# Reshaping a minibinder against a periplasmic heavy metal sensor

We begin with a 67-residue, three-helix minibinder that lays its first helix along a helical surface of its target, a periplasmic heavy metal sensor from Flavobacteriaceae. Every structure and binding effect here is a computed estimate that only experiments could confirm.

Our target: MKLSYNHKIIFFSAILNGIFTINISAQETCLLGIGGKDDEAIIDFFKLTDTQQAKLRNWGAEMNYRNEVHQNKLKSLLRNHPKETLEDLRTMAYKQKSLLDSMEANMRLVDKRLLGIFTVEQYNAYVLLCNGVQRIPIYVDKSFNEKKQRP

Our starting design: MPSVSEELEELIELLESLIDLGEEFISPEDREEIRELLEEAEAEVESNGDSSPFERFQSAFRSSRRR

Predicted complex (target, then binder):
């Protein structure tokens, strides 16, 4: 069963639902989020080959394995960190941000690997999608892939 | 030096960032706890910005009633 175009837009819109009056110069990275909840939408939208799908699944599993440690630490912070003063809350929030930044970095790494095996046509579609949601595309050097015009 | 109001606004921005980023990485229960902290911080901004002199007076009044 393939997701409809409207369903794919709804998924990306739901991710962007967190527009909390984002800073005028927000510099949000355009993450695909492989290994998350959107793998099927990514496969369908970019028409990934079987090889690309296998890479997506393996790299997603690797990212999830690495991030499990950070998720456990974040849960521990929420349960155990002092929350009595403003400074307690700020300290906890900074520690949580550091953990989430590490998890985002792991996801960015595997997203970049997948984008690295996109065709030029797939990568251009990714850039258009990112521009449509006003996020910064992950850069991949496609000059290496200029010679591959066919699968 | 950052004022209490500035520190509270920074906390709000951090919590909002955690909720946004955390949709991919943390459980709904944990995100709800962070959202509750955000709501408390936003209520503190409203309280501090709305009537600081009035709220200080009320606090002093309540303390004197304990005598």
């Amino acid at each position: 069963m393939k997701l409809s175009y409207n369903h794919k837009i709804i998924f990306f819109s739901a991710i962007l639902n967190g527009i909390f009056t984002i800073n005028i110069s927000a510099q949000e990275t355009c993450l695909l989020g492989i290994g998350g909840k959107d793998d099927e939408a990514i496969i369908d939208f970019f028409k990934l080959t079987d090889t690309q799908q296998a890479k997506l699944r393996n790299w997603g599993a690797e990212m999830n394995y690495r991030n499990e440690v950070h998720q456990n630490k974040l849960k521990s912070l929420l349960r155990n960190h002092p929350k009595e003063t403003l400074e307690d809350l700020r300290t906890m929030a900074y520690k949580q941000k550091s953990l989430l930044d590490s998890m985002e970095a792991n996801m960015r790494l595997v997203d970049k690997r997948l984008l690295g095996i996109f065709t030029v046509e797939q990568y251009n579609a990714y850039v258009l999608l990112c521009n449509g949601v006003q996020r910064i595309p992950i850069y991949v050097d496609k000059s290496f892939n200029e010679k591959k015009q066919r699968p | 030096m950052p004022s209490v109001s500035e520190e509270l606004e920074e906390l709000i921005e951090l919590l909002e960032s955690l909720i946004d980023l955390g949709e991919e990485f943390i459980s709904p229960e944990d995100r709800e706890e962070i959202r509750e902290l955000l709501e408390e911080a936003e209520a503190e901004v409203e309280s501090n910005g709305d009537s600081s002199p009035f709220e200080r007076f009320q606090s002093a009044f309540r303390s004197s009633r304990r005598r």

Follow the binder's helix 1 and you meet L11, L14, L18, L21 and F25, a hydrophobic stripe covering the target from L89 to M107. In the next loop, binder I26 rests on target L74 and L100. Salt bridges flank the stripe: binder E10 pairs with target R90, while D30 and E33 on binder helix 2 engage a basic patch formed by target K75 and R79.

Each step makes one or two swaps in the incumbent, our best binder so far, and is judged against it.

## Step 1: L11F

If we make L11F, binding to the target is predicted to be poorer. Binder L11, in helix 1, sits against target L89 and R90, and with phenylalanine there the complex cannot be modelled reliably. The ring may be too bulky for that spot. We keep the starting design.

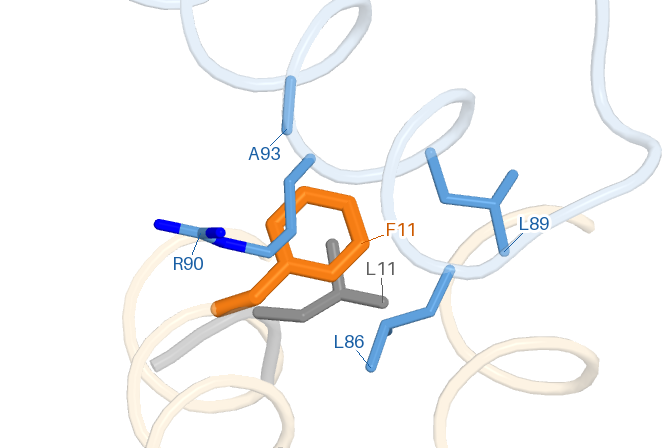
L11F is laid onto the earlier pose, with the old side chain gray, the new one orange, and target L86, L89, R90 and A93 blue. Each close-up shows one of several predicted models, with close polar atoms joined by dashes; only those that persist from model to model count as bonds in the text.

## Step 2: L15M

For the L15M variant, predicted affinity falls relative to the incumbent. Binder L15, one turn further along, only grazes target A93, yet methionine leaves the binder's placement uncertain. So faint a contact does not explain the loss. Leucine stays.

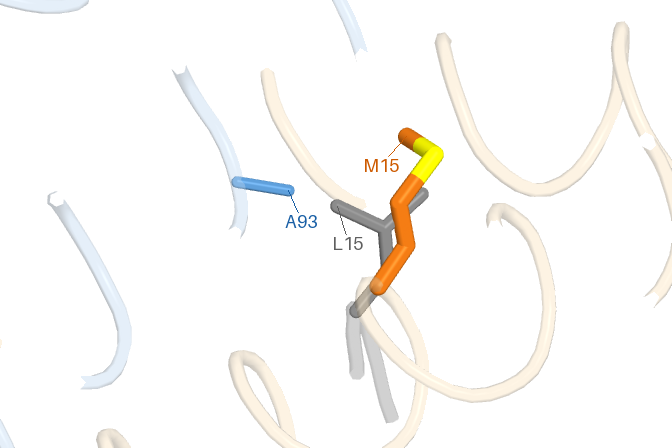
L15M is shown beside target A93.

## Step 3: I19D

The binder with I19D is a weaker predicted hit than the incumbent. Its helix 1 isoleucine has no lasting contact with the target, and the variant finds no dependable docking arrangement. Perhaps aspartate, a poor helix former, unsettles the binder itself. We retain isoleucine.

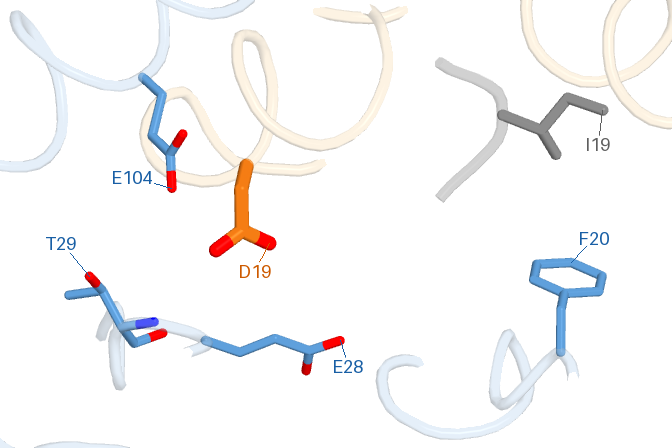
I19D is overlaid on the earlier pose, with target F20, E28, T29 and E104.

## Step 4: I26M

The complex bearing I26M is predicted to be far tighter than the incumbent's. In the binder's loop, isoleucine touches target L74 and L100, whereas methionine keeps just L74. The contacts alone cannot account for the gain, though a flexible, unbranched side chain may settle more comfortably on this hydrophobic patch. This variant becomes the incumbent.

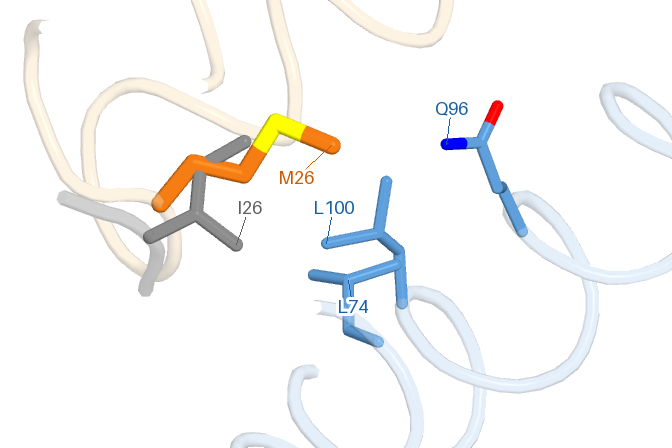
I26M appears with target L74, Q96 and L100.

## Step 5: L21W/R65Y

If L21W/R65Y is made, we expect much poorer binding. Binder L21 lies against target K97 and L100, while binder R65, in the tail, has no consistent partner. The variant cannot be placed with confidence. Crowding by tryptophan is a plausible cause, but the swaps are not tested separately. Neither goes forward.

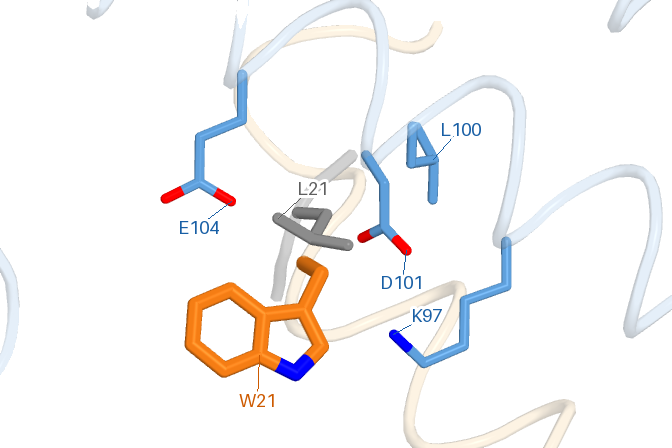
L21W is drawn among target K97, L100, D101 and E104.

## Step 6: L18A/D20R

For L18A/D20R, computed affinity rises above the incumbent's. Both swaps lie in helix 1. Binder L18 spans target A93, Q96, K97 and L100, and alanine retains only Q96. Binder D20 sits near a like charge, target E28, and arginine turns that encounter into a salt bridge.

The surroundings adjust too. Binder E10 gains packing against target Y94, and binder L21 trades target K97 for E104, while binder L11 and E33 release target L86 and L78, respectively. Relieved repulsion could help, as could a smaller residue letting the helix reseat. We cannot divide the credit, and we carry both forward.

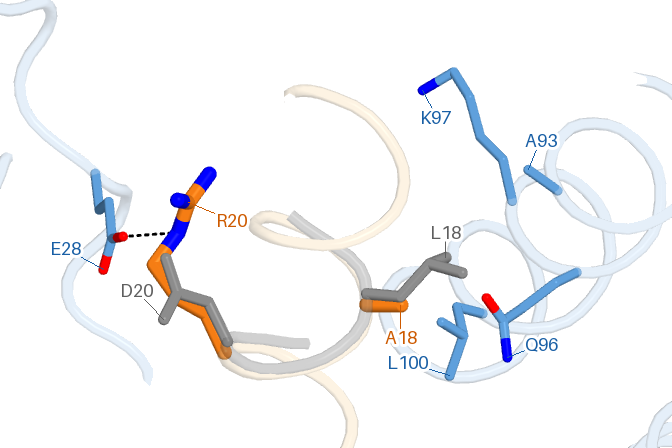
L18A/D20R is shown with target E28, A93, Q96, K97 and L100.

## Step 7: S51A/Q58V

With S51A/Q58V, the binder is modelled as a weaker hit than the incumbent. Its loop position 51 makes no sustained target contact either way. In helix 3, valine picks up target E84, which glutamine does not engage. Notice that an added contact need not mean an improvement; the cause of this loss is unclear. We drop both swaps.

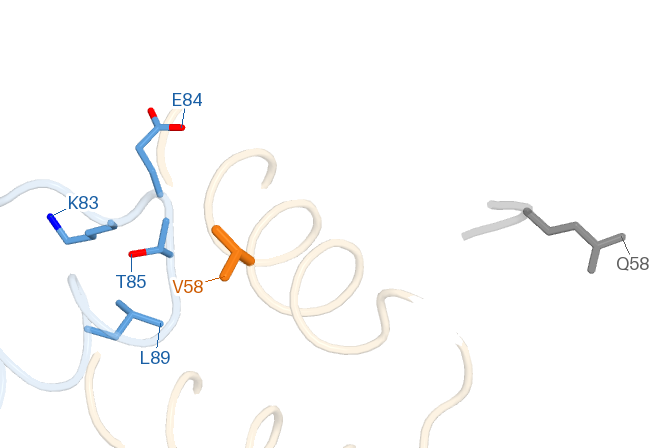
Q58V is seen near target K83, E84, T85 and L89, with the old binder laid onto the new pose.

## Step 8: L14I

The complex with L14I is expected to be far looser than the incumbent's. Binder L14, midway along helix 1, nestles against target A93 and Y94, and its isomer yields no trustworthy bound structure. Isoleucine is similarly hydrophobic but branches closer to the backbone, which suggests that shape matters here. Leucine remains.

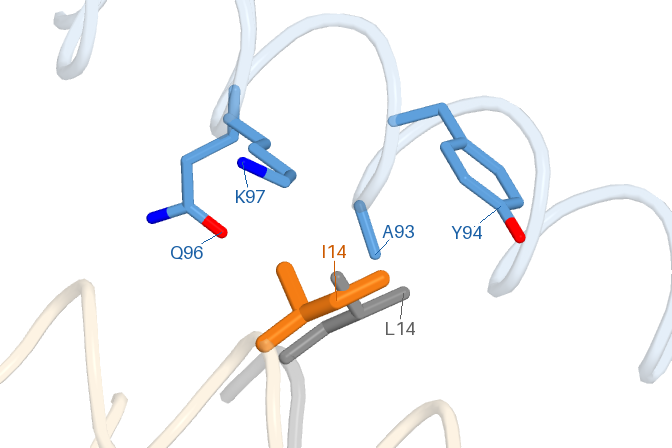
L14I is pictured with target A93, Y94, Q96 and K97.

## Step 9: L15A/F25L

Make L15A/F25L, and predicted binding is much poorer. Binder L15 now just brushes target Q96. Binder F25, at the end of helix 1, presses against target L100, M103, E104 and M107 and has a backbone hydrogen bond to target Q71. How the variant docks is unresolved. Losing the ring seems the likelier cause, although L15A may contribute. The incumbent holds.

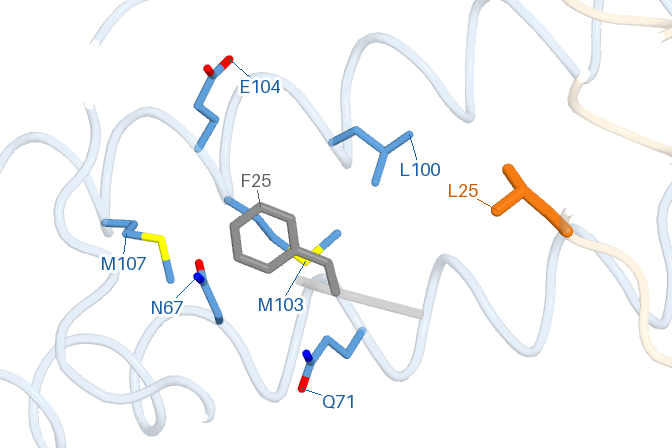
F25L is superimposed on the earlier pose, amid target Q71, L100, M103, E104 and M107.

## Step 10: R20Q/L21M

For R20Q/L21M, modelled affinity stays about level with the incumbent's. Glutamine gives up the salt bridge and only skims target E28. Methionine keeps target L100 and E104 and adds D101, while binder L11 regains target L86. Either gains offset losses, or the bridge matters less than simply avoiding an acid at binder position 20. We adopt neither swap.

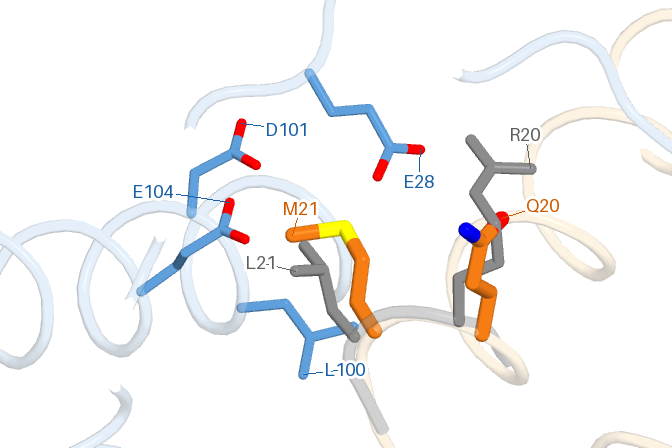
R20Q/L21M appears beside target E28, L100, D101 and E104.

## Step 11: F25L/S27A

The binder carrying F25L/S27A is a far weaker predicted hit. Its loop residue S27 has only a glancing contact with target K75, whereas its F25 ring covers the patch around target M103 and M107. No convincing complex emerges. Two pairs containing F25L have now fared badly, which points toward that shared swap without isolating it. We discard the pair.

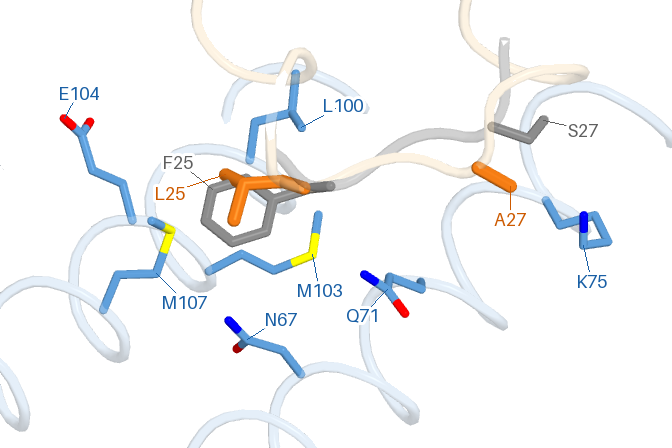
F25L/S27A is drawn with target Q71, K75, L100, M103 and M107.

## Step 12: E10S

With E10S, the modelled complex is looser than the incumbent's. Binder E10, in helix 1, forms a salt bridge with target R90 and both hydrogen-bonds to and leans on target Y94. Serine, short and neutral, scarcely reaches either. A new contact between binder I34 and target Q96 apparently cannot compensate, and glutamate stays.

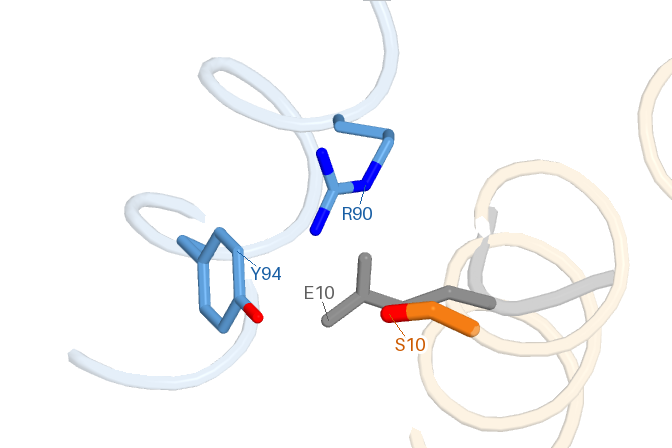
E10S is shown next to target R90 and Y94.

## Step 13: E7K/M26F

If we introduce E7K/M26F, binding is predicted to be far poorer. In the incumbent, binder E7, early in helix 1, forms a salt bridge with target R90. Lysine pairs with target E87 instead, but brings positive charge close to that arginine. In the loop, phenylalanine keeps target L74 and adds Q96, while binder L21 and F25 both lose target E104. Repulsion, displacement by the ring, or both could be responsible. We keep neither swap.

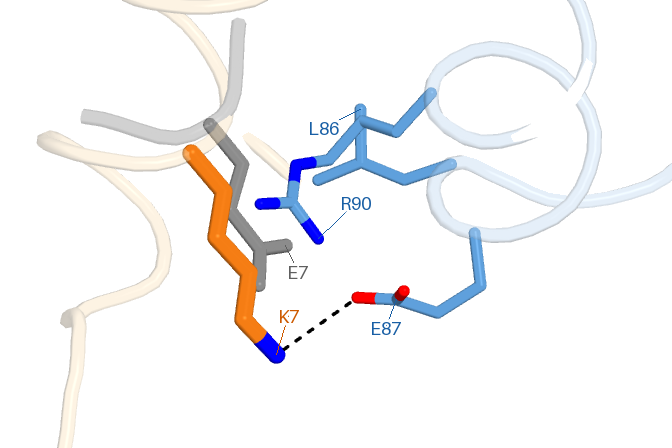
E7K is pictured among target L86, E87 and R90.

## Step 14: L21S/E33Q

For L21S/E33Q, expected affinity remains roughly level. Serine still touches target L100 but lets go of E104. In helix 2, glutamine replaces a salt bridge to target K83 with a hydrogen bond to the backbone of target L78. Both binder positions seem to have some latitude, at least in combination. The incumbent is unchanged.

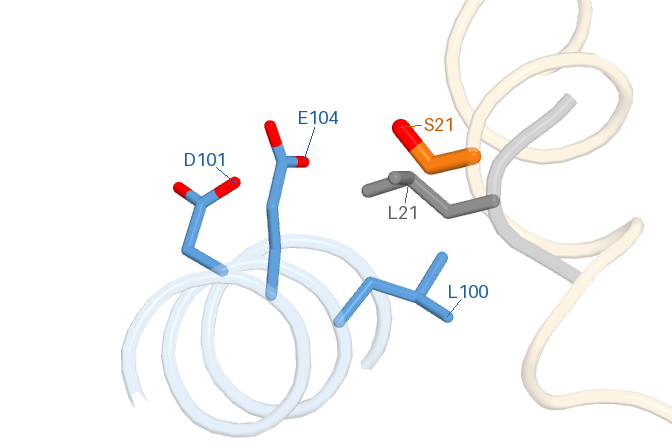
L21S appears with target L100, D101 and E104.

## Step 15: S27D

The binder with S27D is predicted to be a comparable hit to the incumbent. Aspartate turns the loop's marginal contact with target K75 into a salt bridge, while binder I34 loses target L78. These may cancel, or the bridge may barely repay the cost of shedding water. We stay with serine.

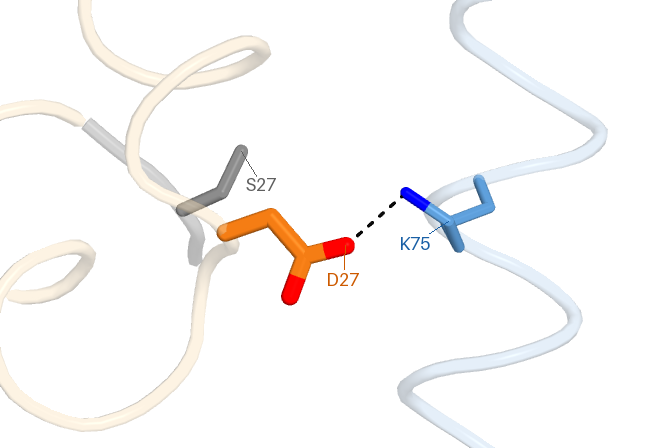
S27D is shown beside target K75.

## Step 16: F25Q

The complex bearing F25Q is computed to be much looser than the incumbent's. A polar amide replaces the ring that lies on target L100, M103, E104 and M107, and the binder has no well-defined position. Here binder position 25 changes alone, giving our clearest evidence that this patch prefers a large hydrophobic group. Phenylalanine stays.

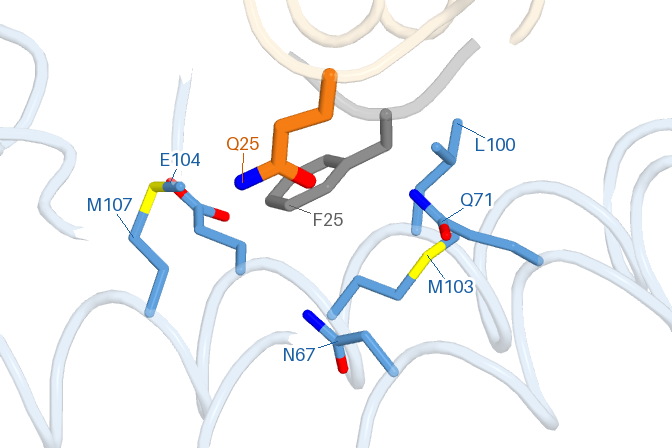
F25Q is laid onto the earlier pose, with target Q71, L100, M103, E104 and M107.

## Step 17: E24Y/Q58N

If E24Y/Q58N is made, predicted binding is better. Binder E24, late in helix 1, forms a salt bridge with target K37 but also sits near the acidic target D38. Tyrosine exchanges that mixed arrangement for packing against target L31, G33 and M107. In helix 3, binder position 58 has no stable target contact before or after, though neighbouring F57 gains target L86. The contacts suggest tyrosine as the contributor, but nothing isolates it. We carry both forward.

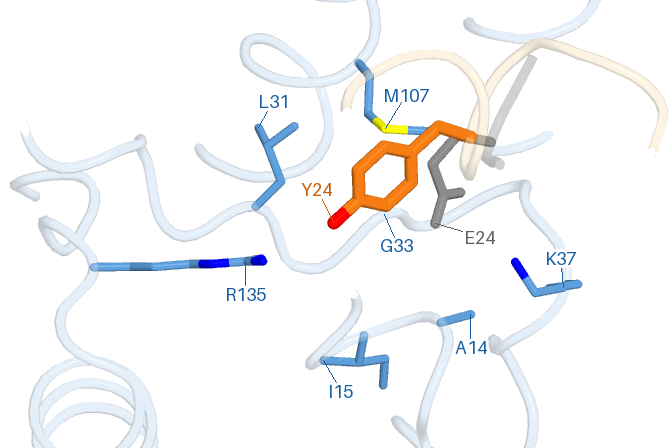
E24Y is drawn with target residues including L31, G33, K37 and M107.

## The final design: L18A/D20R/E24Y/I26M/Q58N

Our best design overall is: MPSVSEELEELIELLESAIRLGEYFMSPEDREEIRELLEEAEAEVESNGDSSPFERFNSAFRSSRRR

It combines the swaps from steps 4, 6 and 17. Its interface is confidently modelled, and it is predicted to bind far better than the starting design.

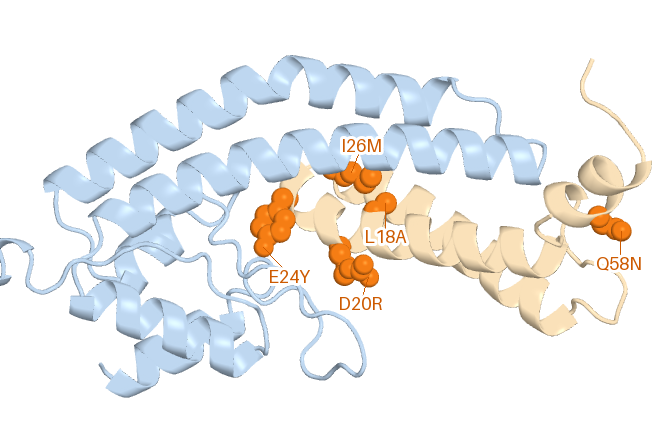
The whole final complex shows the target in pale blue and the binder in pale orange, with the L18A/D20R/E24Y/I26M/Q58N side chains as orange spheres.

## What this target wants from a binder

The predictions favor a closely fitted hydrophobic face on binder helix 1. That means leucine at 11 against target L89 and R90, leucine at 14 against target A93 and Y94, and phenylalanine at 25 against target L100, M103 and M107. Just beyond the helix, they strongly favor methionine over isoleucine at 26, beside target L74.

Around that face, they favor glutamate at binder position 10 to engage target R90 and Y94. They also favor a small residue at 18, a non-acidic one at 20 facing target E28, and tyrosine at 24 reaching target L31 and M107, although these preferences come from paired swaps. Binder positions 21, 27 and 33 appear more forgiving. In the final model, binder D30 pairs with target K75 and R79, and binder F57 and F61 cover target L86, but none of those binder positions is varied here.

What should we avoid in the binder? The predictions argue against an aromatic ring at 11, branching near the backbone at 14, a short neutral residue at 10, and giving up the ring at 25. Methionine at 15 and aspartate at 19 are disfavored even though the original residues make little target contact. Tryptophan at 21, lysine at 7 and phenylalanine at 26 are suspect, but only from paired swaps. Finally, an extra contact or salt bridge does not guarantee better predicted binding, so judge each side chain by its fit and by what shifts around it.